User: The target is a bacterial Bpu10I family restriction endonuclease.

Target sequence: MSQASQIWSFSSKIGSRKCLKPKHLFYKSFHTAIDDSFELGPRNTFSGLSFLSSIGNIGSGGEPTIRTKNQDFILGKKQYLKSSFDPKFQDYKLIESHLGYVCAECKTNLDKTMFQEAVATSRDLKIAVPGSLYFLICEFLDMTPVSIISTQIDDVLIVRKTKRMSSNLRQEYRTPRERQLHRQQYVDFLDASKYYSDVFQRMIDKIQALIDDTSPSIENVLDQGHF

Starting binder: GIKIDMDFEFIIDEDGMELYRVVIYLTIDGEEAELEGIVPAKSSDLSIDLFLYKYVLANKIPDPDKVINEAIKERELN

Advisor: All structures and mutation effects here are inferred from a model's predictions rather than measured.

User: The first trial is D49A. In the binder's first helix, D49 hydrogen-bonds to target Y195. What happens?

Advisor: Predicted binding is greatly improved, and this becomes the parent sequence. A49 rests against target Y195 and F200, and the binder shifts so that its S43 hydrogen-bonds to target T108. This aromatic patch probably prefers a small nonpolar group to a partly buried charge.

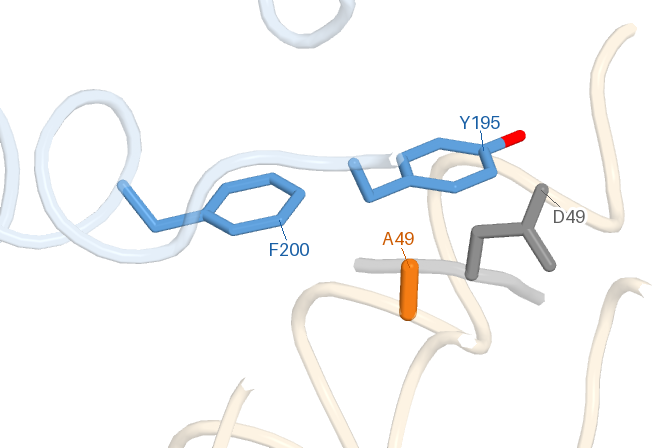
D49A beside target Y195 and F200, with the old side chain gray, the new one orange and target residues blue. Dashes in these pictures mark polar contacts in a single prediction; a bond that most other predictions lack is treated as absent in the text.

User: What about F51M? In this parent, that helix's F51 has no stable target contact.

Advisor: It scores about level, so the parent stays. The binder shifts, but M51 finds no steady partner either.

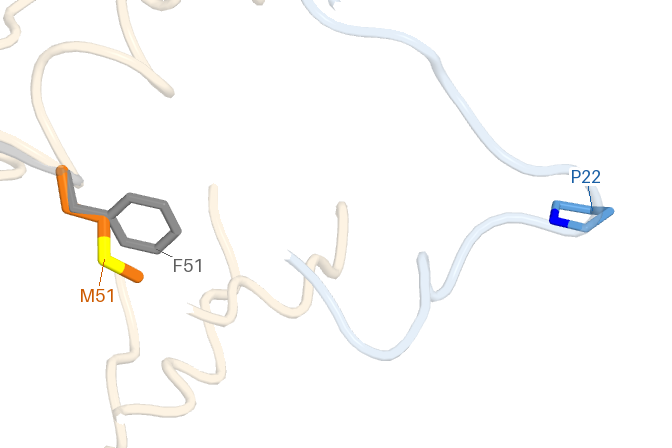
F51M near target P22.

User: And D45N+S47M, in the same helix? D45 grazes target Y195, and S47 grazes target C106.

Advisor: The pair is predicted to bind better and is carried forward. N45 still only brushes Y195, while M47 lies against target F73 and C106. Filling that hydrophobic space may help, though the lost charge could also matter.

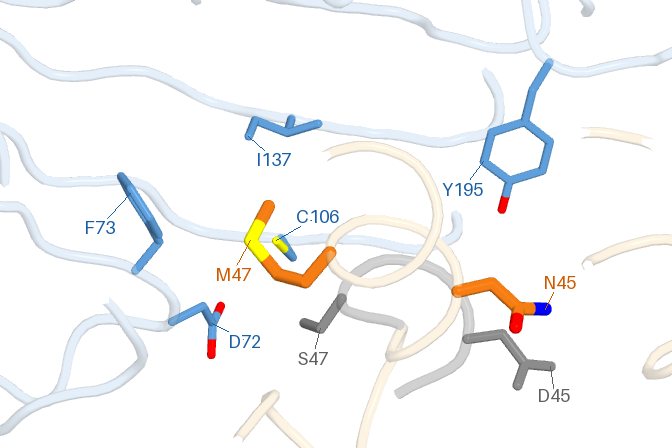
D45N+S47M with target F73, C106 and Y195.

User: Next is V39T+I68A. V39, on the third strand, skims target P42; I68, in the second helix, leans on target Y195.

Advisor: By the model, this is far less likely to bind. Neither replacement keeps a steady contact, and binder M17 leaves target P42 and R43. Losing nonpolar bulk at either position may unsettle the binder.

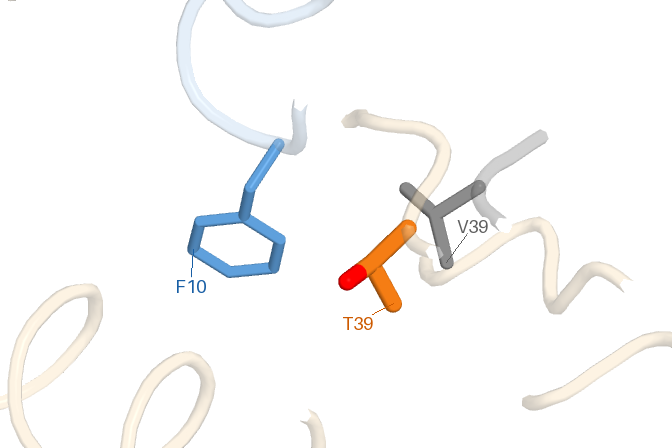
V39T near target F10, with the old binder laid onto the new pose.

User: How about P40D+Y55K+D65A+E76D? On the target, P40 touches P42 and D72, Y55 touches H24, D65 hydrogen-bonds to S197, and E76 forms a salt bridge with R160.

Advisor: It scores far below the parent. D40 keeps only target P42, K55 loses contact, and A65 cannot make the side-chain hydrogen bonds. D76 gives up the salt bridge but bonds to target Y186. Any of these losses could contribute.

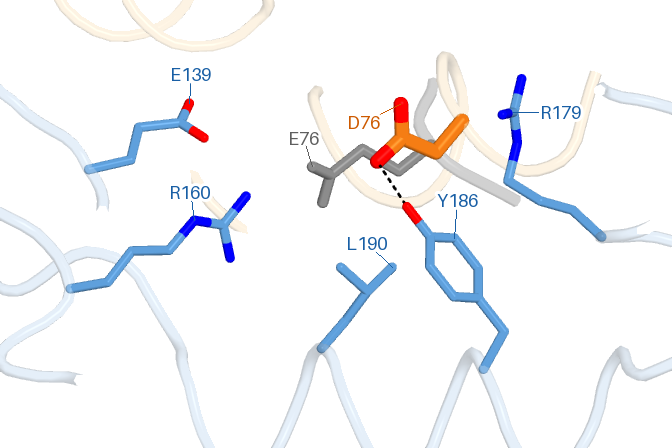
E76D among target R160, R179 and Y186.

User: What does F51M do in the current parent, where F51 meets target F26 and F73?

Advisor: Predicted binding is essentially unchanged, and the parent stays. M51 touches target W8 instead, apparently trading one hydrophobic contact for another.

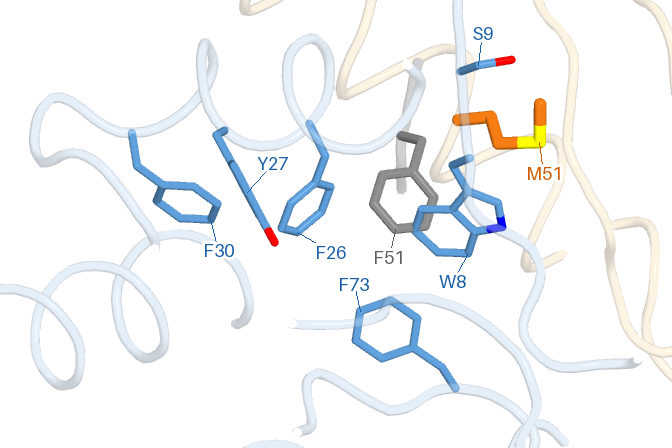
F51M with target W8, F26 and F73.

User: Consider E32S+E34D+L50M+I68M. The third-strand glutamates have no steady partners, L50 contacts target F200 and M203, and I68 contacts target Y195.

Advisor: This variant is predicted to bind much more weakly. The binder sits differently, with none of the new residues holding a contact. The fit of L50 or I68 may matter, but neither is tested alone.

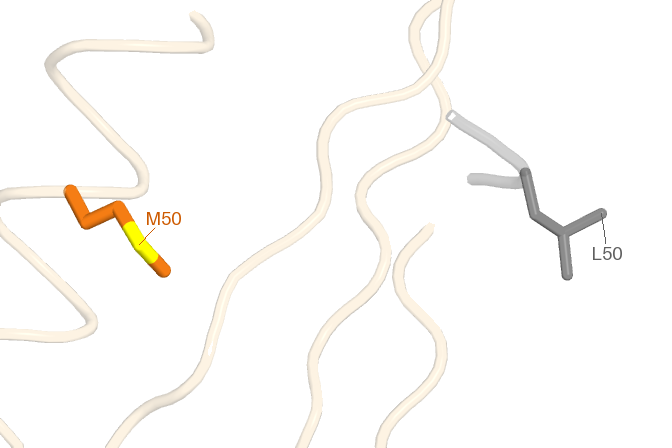
L50M, with the old binder laid onto the new pose and no target residue close enough to draw.

User: And R21H+K54N? R21, on the second strand, has no regular contact; K54, in the first helix, touches target I204.

Advisor: The pair scores about the same, leaving the parent in place. H21 stays unengaged, while N54 meets target L25 and F26 and hydrogen-bonds to S29. Contacts lost by binder L46 and F51 may offset that.

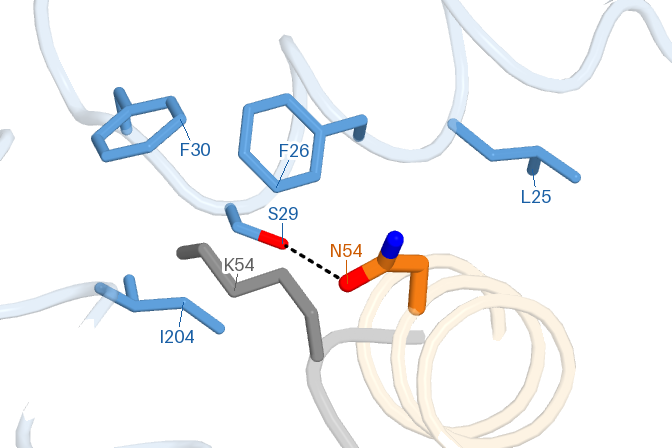
K54N with target L25, F26, S29 and I204.

User: What of M17D+V22I, on the second strand? M17 lies against target P42, R43 and N70; V22 has no steady partner.

Advisor: Predicted binding is sharply reduced. D17 merely brushes target S2 and Q3, I22 stays unengaged, and binder L19 and I38 lose target P42. A short, charged side chain probably cannot replace methionine's packing, though V22I may contribute.

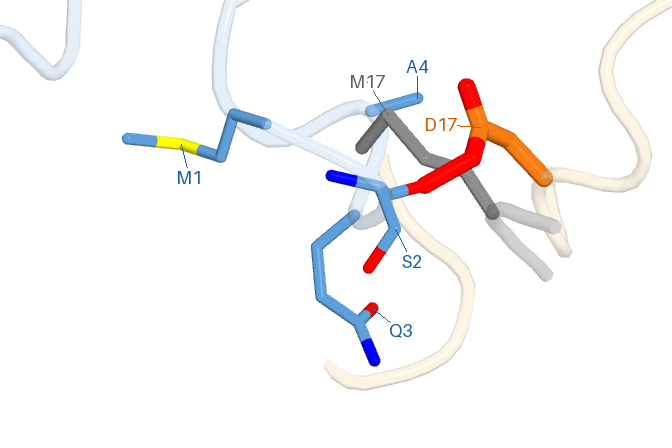
M17D near target S2 and Q3, with the old binder laid onto the new pose.

User: Now I4V+F51M+K54N+V56A. I4, on the first strand, and V56, in the first helix, lack steady target contacts. F51 touches target F26 and F73, and K54 touches target I204.

Advisor: This is predicted to bind more tightly and becomes the parent. M51 meets target W8 and N54 meets F26, while V4 and A56 stay out of contact. Binder L50 gains target F73, and binder E76 bonds to target Y186. F51M and K54N brought no gain in earlier trials, so the combination or subtle repacking within the binder may be responsible.

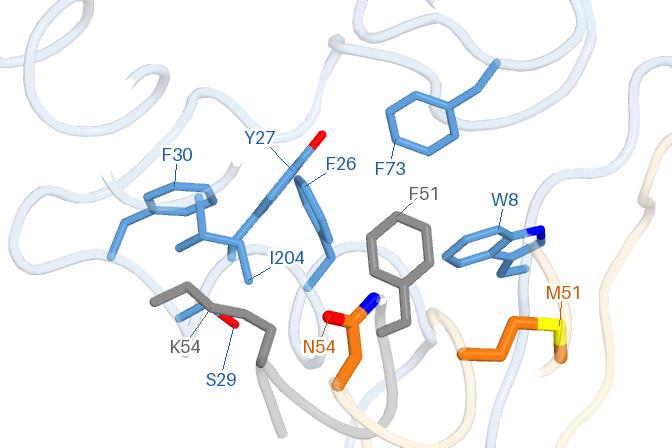
F51M and K54N with target W8, F26, F73 and I204.

User: What about E34G+E36D+P40I+M51D? On the target, E34 grazes S11, E36 grazes W8, P40 touches P42 and D72, and M51 touches W8.

Advisor: It is much less likely to bind, by the model, which cannot place it reliably. No new contacts can be read. Aspartate in a hydrophobic spot or glycine weakening the strand are possible causes.

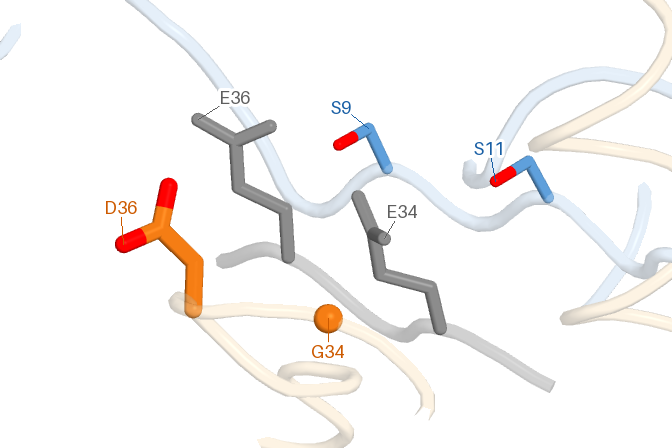
E34G and E36D near target S9 and S11, with the variant laid onto the parent's pose.

User: And L19I? This second-strand leucine rests on target P42.

Advisor: Predicted binding is about the same, so the parent is retained. I19 keeps the contact, suggesting that either branched hydrophobic shape fits.

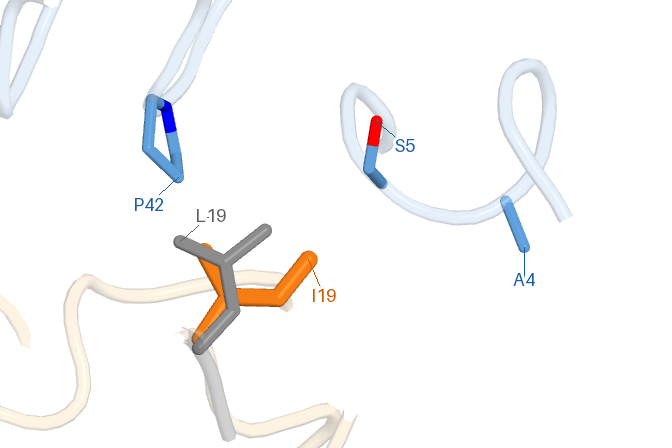
L19I beside target P42.

User: Take D13P+M17R+E34R+P64I. D13, on the first strand, has no stable partner. M17 contacts target P42, R43 and N70, while E34 and P64 skim target S11 and S197, respectively.

Advisor: It is predicted to bind worse. P13 touches target A4, R17 hydrogen-bonds to target N70 and Q71, R34 bonds to target S11, and I64 meets target S197. However, binder D15 loses target N44 and N70, and binder S43 loses its bond to the target T108 backbone. The new contacts apparently do not compensate.

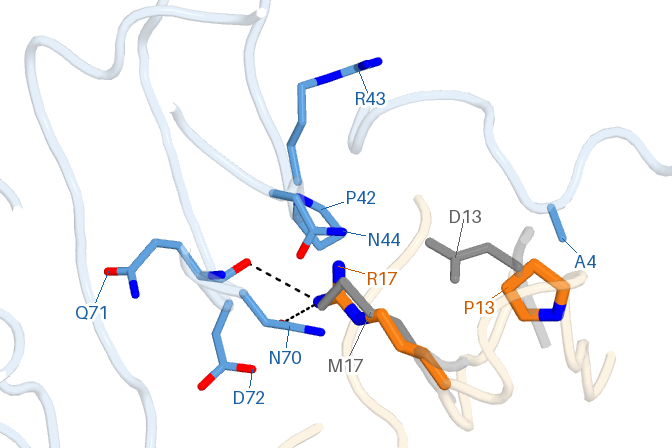
D13P and M17R with target A4, P42, N70 and Q71.

User: How does Y53Q+E76D fare? Y53, in the first helix, covers target S197, F200 and I204 and hydrogen-bonds to Q201. E76 bonds to target R179 and Y186.

Advisor: It scores below the parent. Q53 keeps the hydrogen bond but loses I204. D76 trades its bonds for a salt bridge with target R160, and binder L77 loses its backbone bonds to the target. Both the ring and glutamate's reach may matter.

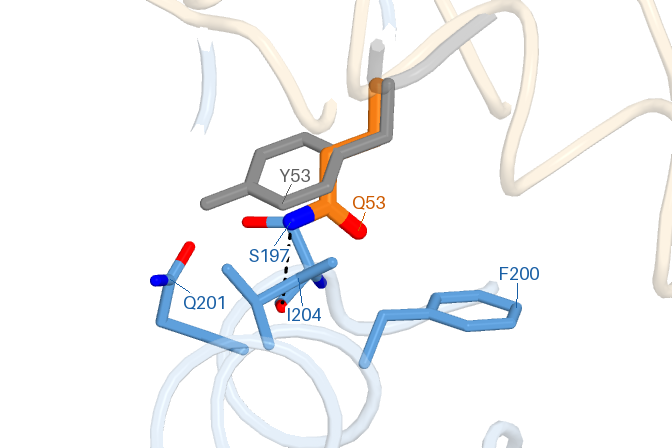
Y53Q with target S197, F200, Q201 and I204.

User: And G37E+L46N+Y53E+L77I? G37 grazes target W8, and L46 nestles among target C106, I137, C138, E139 and V159. Y53 covers target F200 and I204, and L77 lies along target R183, Y186, V187 and L190.

Advisor: Predicted binding is greatly reduced. E37 only brushes target L40. N46 hydrogen-bonds to the target backbone but fills less of its pocket, E53 keeps only target S197, and I77 only target V187. Lost hydrophobic packing is the likely cause.

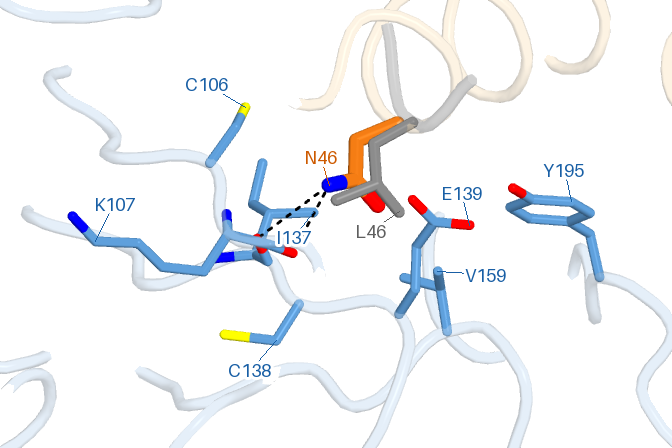
L46N among target C106, K107, I137 and V159.

User: Which design is best overall, and what does this target want?

Advisor: The best carries I4V+D45N+S47M+D49A+F51M+K54N+V56A and is predicted to bind far better than the start.

Final binder: GIKVDMDFEFIIDEDGMELYRVVIYLTIDGEEAELEGIVPAKSSNLMIALMLYNYALANKIPDPDKVINEAIKERELN

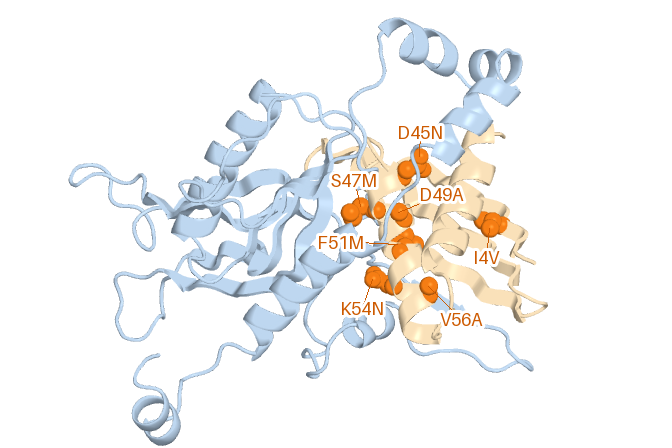
The final complex, with the target pale blue, the binder pale orange and side chains that differ from the start as orange spheres.

The predictions favor a largely nonpolar face on the binder's first helix: L46 near target I137, M47 and L50 against target F73, and A49 and Y53 against target F200. The clearest single gain comes from alanine replacing aspartate at 49. Binder position 51 accepts phenylalanine or methionine.

On the binder's sheet, they favor M17 and leucine or isoleucine at 19, covering target P42. The second helix contributes D65, bonded to target S197, and E76 and L77 around target Y186.

They disfavor aspartate at 49 and, less certainly because those mutations came in groups, charge at 17, 51 or 53, polar replacement of L46, shortening E76, and changing L50 or I68. Extra hydrogen bonds do not appear to make up for lost hydrophobic fit.